Engineer: The target is a PqqD family protein from Entotheonella.

Target sequence: MKNETFILQPESRLCRSDRILTQQADDTMILLSIHSGQYYELNEVGHCVWELCDGTKRVDEMIAMVCATYEAPAEVIRADVMTLLQDLIEEKLLFLAEVP

Starting minibinder sequence: NNLENYSKEEIKQIVFERIIKIIRKLFRQGKLDSESNQEAWIAILIQKYAYIYKDILSEEEFEEIKKKVKKEVEKIVQ

Analyst: All structures and binding changes here are computed predictions, not laboratory measurements.

Engineer: The first step makes K31R in a binder loop and S36D in its second helix. Is predicted binding stronger or weaker?

Analyst: Much weaker, so the start remains the running best. Binder Lys31 forms a salt bridge with target Glu41, and Ser36 hydrogen-bonds to target Asp26. The variant has no reliable placement. Arginine keeps the charge, whereas an aspartate might repel Asp26, though the two effects can't be separated.

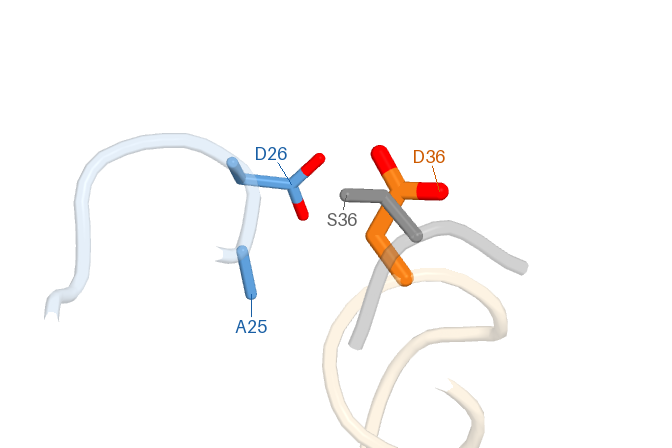
S36D is shown near target Ala25 and Asp26, with the old side chain gray, the new one orange and target residues blue. These views use one predicted model apiece and draw its polar contacts as dashes; some don't hold up in repeat predictions, and the text doesn't count them.

Engineer: Do N37A and L45M, both in the second helix, weaken the predicted interaction?

Analyst: No, it tightens, and this becomes the running best. Asn37 hydrogen-bonds to the backbone of target Asp26, which Ala37 only grazes. Met45 rests against target Tyr39 as leucine does, and binder Lys48 gains a hydrogen bond to the backbone of target Gly37. The Asn37 bond looks dispensable, but neither substitution can be credited alone.

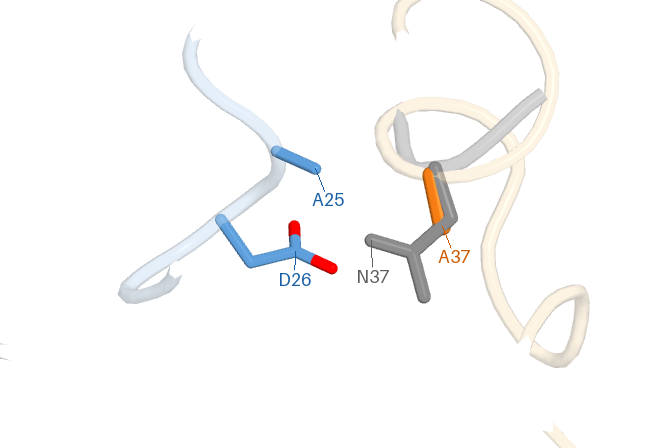
N37A is shown beside target Ala25 and Asp26.

Engineer: Might I44T with Y51Q, on the same helix, be expected to bind more poorly?

Analyst: Yes, far more poorly. Ile44 nestles among target Thr22, Gln23, Ile30, Leu32 and Tyr39, while Tyr51 touches target Ile34 and hydrogen-bonds to Arg19. No convincing complex emerges. Smaller, polar replacements probably cover these largely greasy surfaces badly.

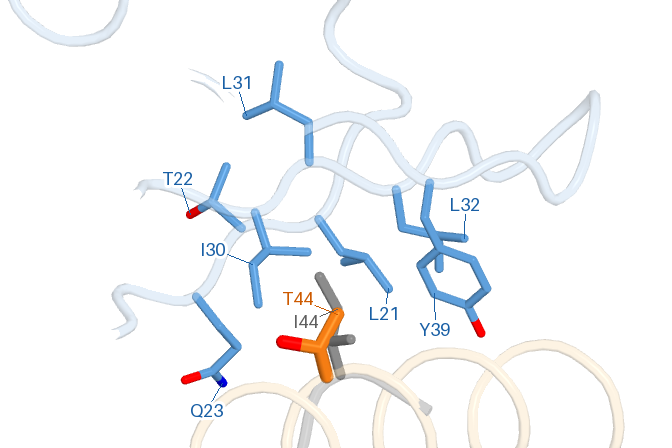
I44T, overlaid on the earlier design's pose, is shown with target Leu21, Gln23, Ile30, Leu32 and Tyr39.

Engineer: I'm tempted to drop I44A with Y51F. Would I miss a better predicted binder?

Analyst: No, drop it; predicted binding falls sharply, with no trustworthy pose. Phenylalanine keeps the ring at 51 but lacks the hydroxyl for bonding to target Arg19. Alanine removes most of Ile44's nonpolar bulk, which I suspect matters more.

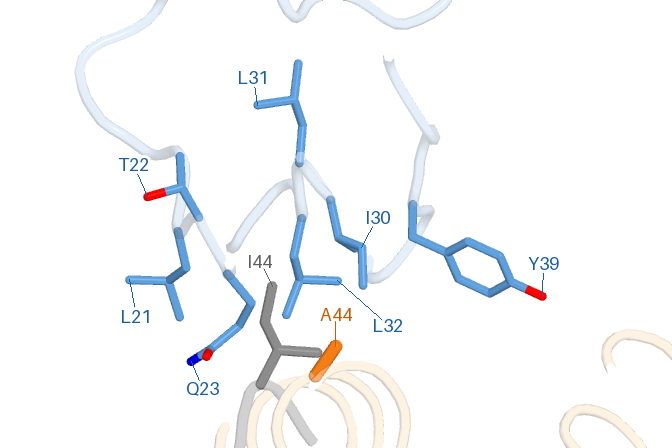
I44A is shown among target Leu21, Gln23, Ile30, Leu32 and Tyr39.

Engineer: How does S36E with W41L, also in the second helix, stack up against the running best?

Analyst: Far behind in predicted binding. Ser36 bonds to the backbone of target Asp26, and Trp41 lies across target Ile30, Tyr39 and Glu41. The variant's position is unresolved. Leucine may be too small to replace that broad ring, and glutamate brings negative charge toward Asp26.

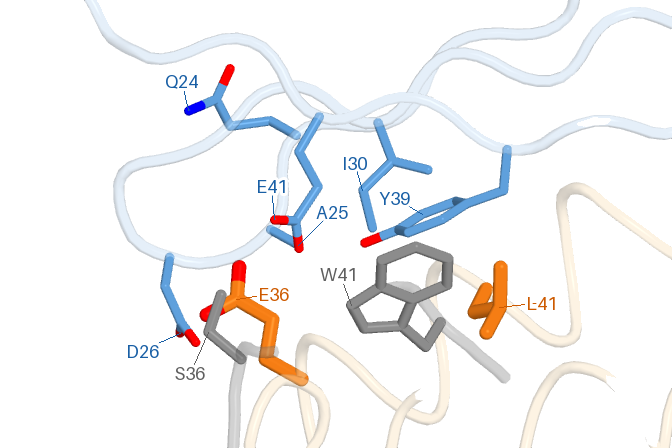
W41L and S36E are shown with target Asp26, Ile30, Tyr39 and Glu41.

Engineer: Do I22L in the first helix and Q47E in the second raise, lower or preserve predicted binding?

Analyst: They raise it, and both carry forward. Ile22 only brushes target Tyr39, whereas Leu22 settles against it. Glu47 keeps glutamine's hydrogen bond to target Gln23, although binder Lys48 loses its bond to Gly37. Leucine's different branching may improve the fit, but the pair shares the credit.

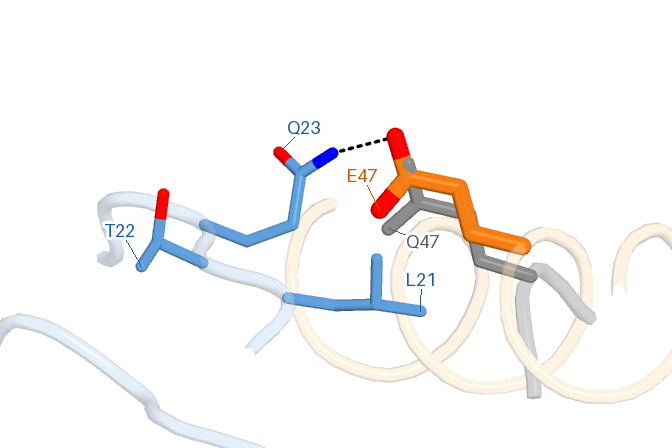
Q47E is shown beside target Leu21, Thr22 and Gln23.

Engineer: Pick the word for predicted binding with W41L and M45V: stronger or weaker?

Analyst: Weaker, by a wide margin. Trp41 and Met45 both lean on target Tyr39, and with both shortened there is no dependable docking. Both variants with Leu41 fare badly, suggesting the large ring matters, though neither tests it alone.

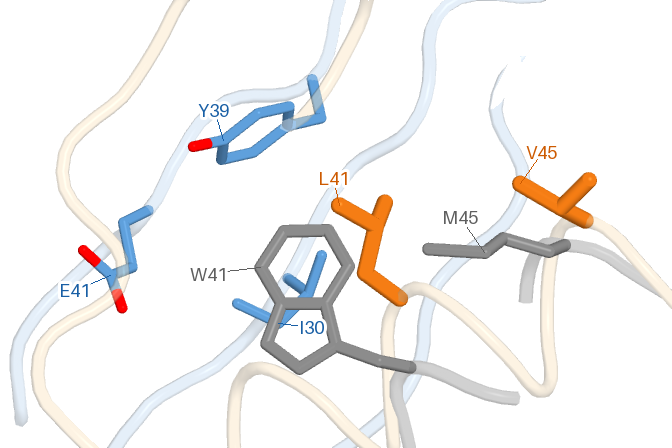
W41L and M45V are shown with target Ile30, Tyr39 and Glu41.

Engineer: Do S34K in the loop and A40N in the second helix weaken the modelled interaction?

Analyst: Yes, severely. Ser34 hydrogen-bonds to target Asp26, and Ala40 sits against target Ala25. The variant finds no clear binding position. Lysine's charge might seem to suit Asp26, but its length could spoil the geometry, or asparagine could crowd Ala25.

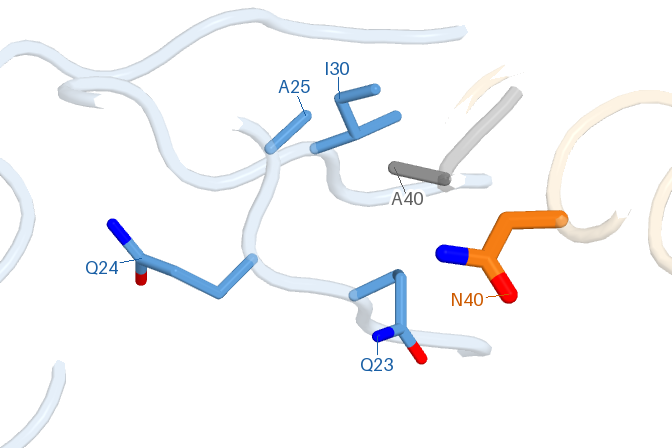
A40N is shown near target Gln23, Gln24, Ala25 and Ile30.

Engineer: Should we expect A43G with M45F, in the second helix, to bind more poorly?

Analyst: Yes, much poorer binding is expected, and the placement becomes uncertain. Ala43 touches target Gln23, and Met45 touches target Tyr39. Glycine removes a methyl group and tends to destabilize helices, but this pair can't distinguish that from an effect of phenylalanine.

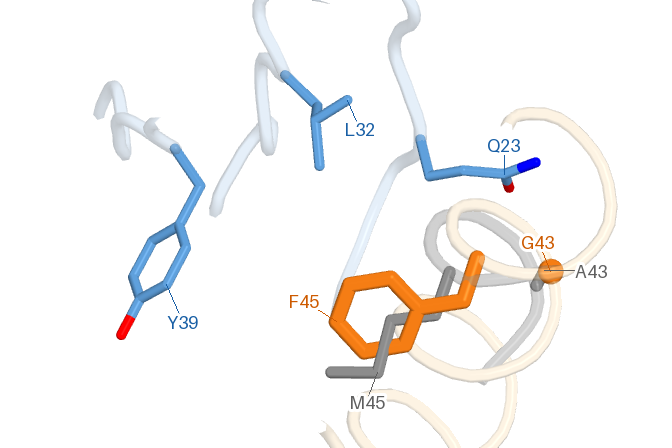
M45F and A43G are shown with target Gln23, Leu32 and Tyr39.

Engineer: If I skip I44A with E47F, do I lose a better binder?

Analyst: No, predicted binding declines steeply, leaving no credible complex. Ile44 reaches across the target's strands, including Leu21, Ile30 and Leu32, and alanine would likely leave a hollow there. Phenylalanine also can't reproduce Glu47's hydrogen bond to target Gln23.

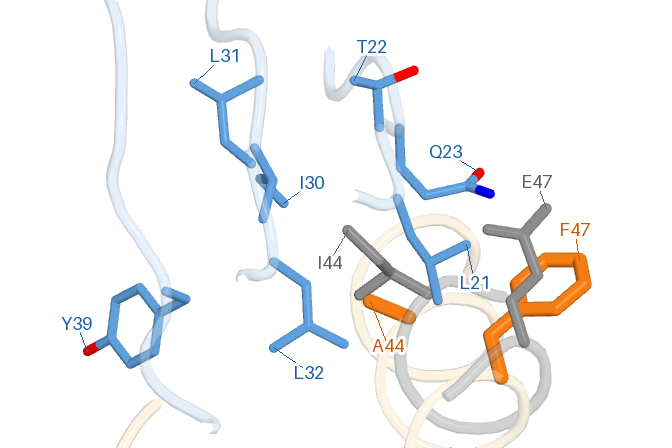
I44A and E47F are shown with target Leu21, Gln23, Ile30, Leu32 and Tyr39.

Engineer: Where does I44T with K48G stand against the running best?

Analyst: Far behind in the predictions, without a settled pose. Ile44 and Lys48, a helical turn apart, both cover target Leu32, so shrinking them probably exposes it. Every variant that shrinks Ile44 does badly, though always alongside another substitution.

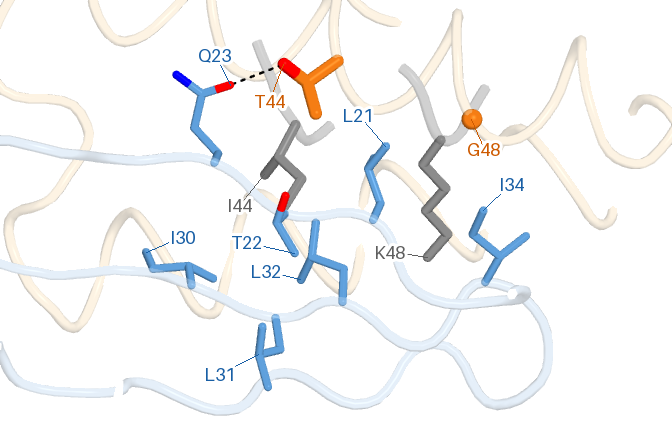
I44T and K48G are shown with target Leu21, Gln23, Ile30, Leu32 and Ile34.

Engineer: Take I11V in the first helix with K48Y. Is predicted binding raised, lowered or preserved?

Analyst: Raised, making this the running best. Position 11 has no consistent target contact either way. Lys48 touches only target Leu32, while Tyr48 extends to Ile34 and Gly37 too, although binder Ile44 loses contact with Leu31 and Tyr39. A ring spreading over this nonpolar patch is the likelier explanation, but it isn't isolated.

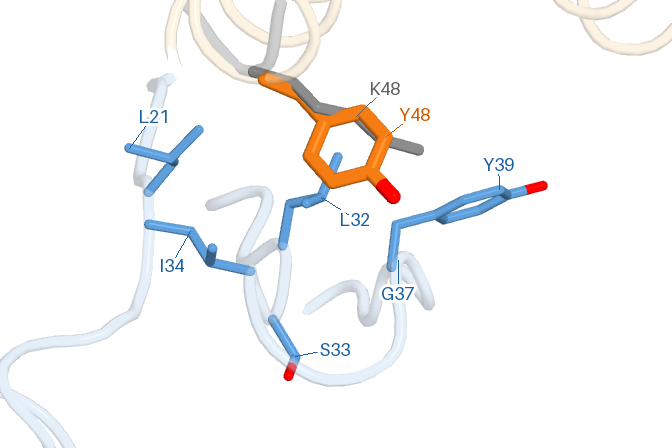
K48Y is shown with target Leu32, Ile34, Gly37 and Tyr39.

Engineer: With I23M in the first helix and M45F, is predicted binding stronger or weaker?

Analyst: Neither; about equal, so the running best stays. Position 23 makes no lasting target contact. Met45 now only skims target Leu32, whereas Phe45 presses on Leu32 and Tyr39, and binder Leu26 also meets Tyr39. These contacts don't explain the level result. Phe45 is tolerated here, which casts suspicion on A43G earlier, although the background differs.

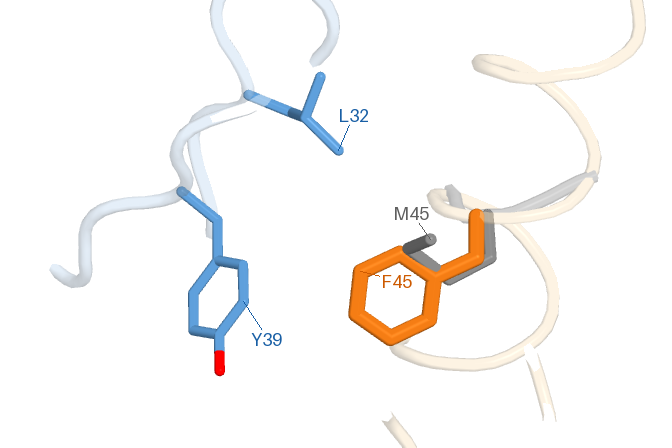
M45F is shown beside target Leu32 and Tyr39.

Engineer: Does K31N with E47T weaken the predicted interaction?

Analyst: Yes, greatly. Asn31 loses lysine's salt bridge and packing with target Glu41. Thr47 touches target Leu21 but gives up the hydrogen bond to Gln23, and binder Ala43 loses Gln23 as well. Both replacements may be too short for their polar partners, and asparagine lacks the charge.

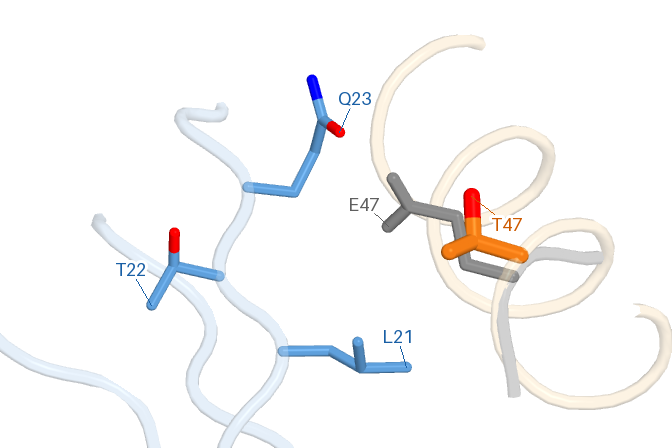
E47T is shown near target Leu21, Thr22 and Gln23.

Engineer: Might A40W with Y48H be expected to bind worse?

Analyst: Yes, far worse, with no reliable arrangement on the target. Tryptophan probably overfills Ala40's space against target Ala25. Histidine, smaller and more polar than Tyr48, may also cover target Leu32, Ile34 and Gly37 less well.

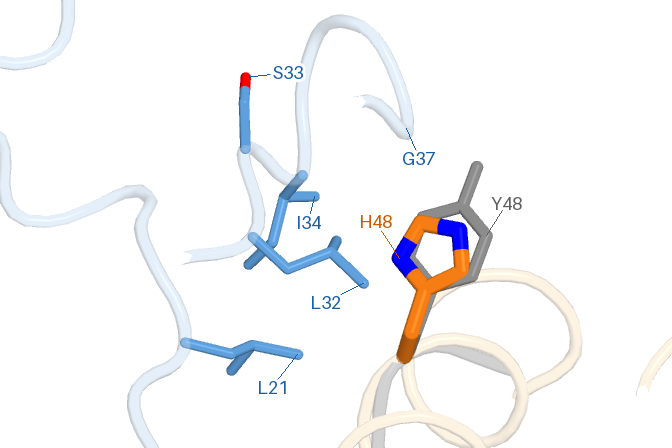
Y48H, overlaid on the earlier design's pose, is shown with target Leu32, Ile34 and Gly37.

Engineer: I'm inclined to leave out A37Y with Y48H. Would that miss a better binder?

Analyst: No, predicted binding drops heavily. Ala37 only grazes target Ala25 and Asp26; Tyr37 packs against both and Thr28, and hydrogen-bonds to Asp27 and Thr28. But the binder shifts, and His48 keeps only Leu32, losing Ile34 and Gly37. Either substitution could be responsible, and the new bonds don't compensate.

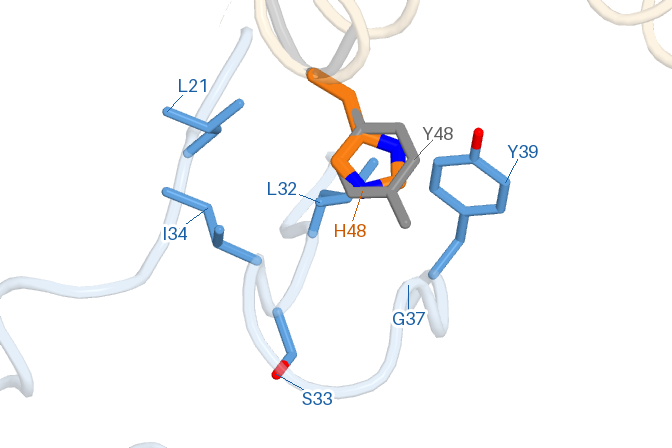
Y48H is shown with target Leu32, Ile34, Gly37 and Tyr39.

Engineer: Which design is best overall?

Analyst: The one carrying I11V, I22L, N37A, L45M, Q47E and K48Y. It is predicted to bind far better than the start, with a confidently modelled interface.

Final sequence: NNLENYSKEEVKQIVFERIIKLIRKLFRQGKLDSESAQEAWIAIMIEYYAYIYKDILSEEEFEEIKKKVKKEVEKIVQ

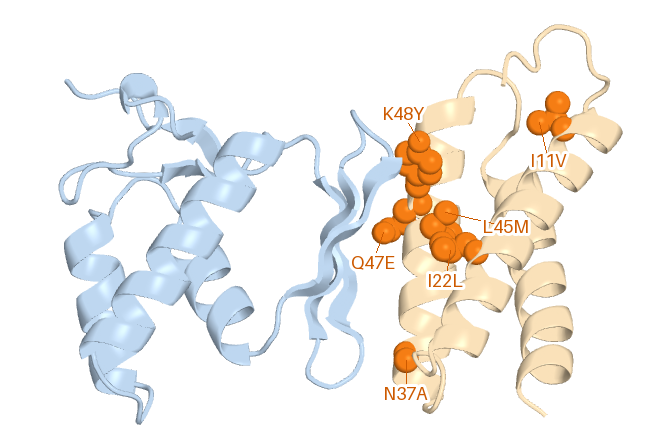
The final complex is shown with the target pale blue, the binder pale orange and side chains that differ from the start as orange spheres.

Engineer: What does this target want from a binder?

Analyst: The predictions favor a helix laying large, mostly nonpolar side chains across the target's strands: Ile44 against Leu21, Ile30 and Leu32, and Trp41 over Ile30, Tyr39 and Glu41. Binder Tyr48 and Tyr51 extend that cover to target Ile34, and Leu22 meets Tyr39. Small alanines at 40 and 43 fit against target Ala25 and Gln23, while 45 accepts methionine or, in one background, phenylalanine.

Around that core, they favor polar partners: binder Lys31 for target Glu41, Ser34 and Ser36 for Asp26, and Glu47 or glutamine for Gln23. They disfavor shrinking 41, 44 or 48, enlarging 40, and placing an acid at 36. Because substitutions come in pairs, each single-position preference remains an inference.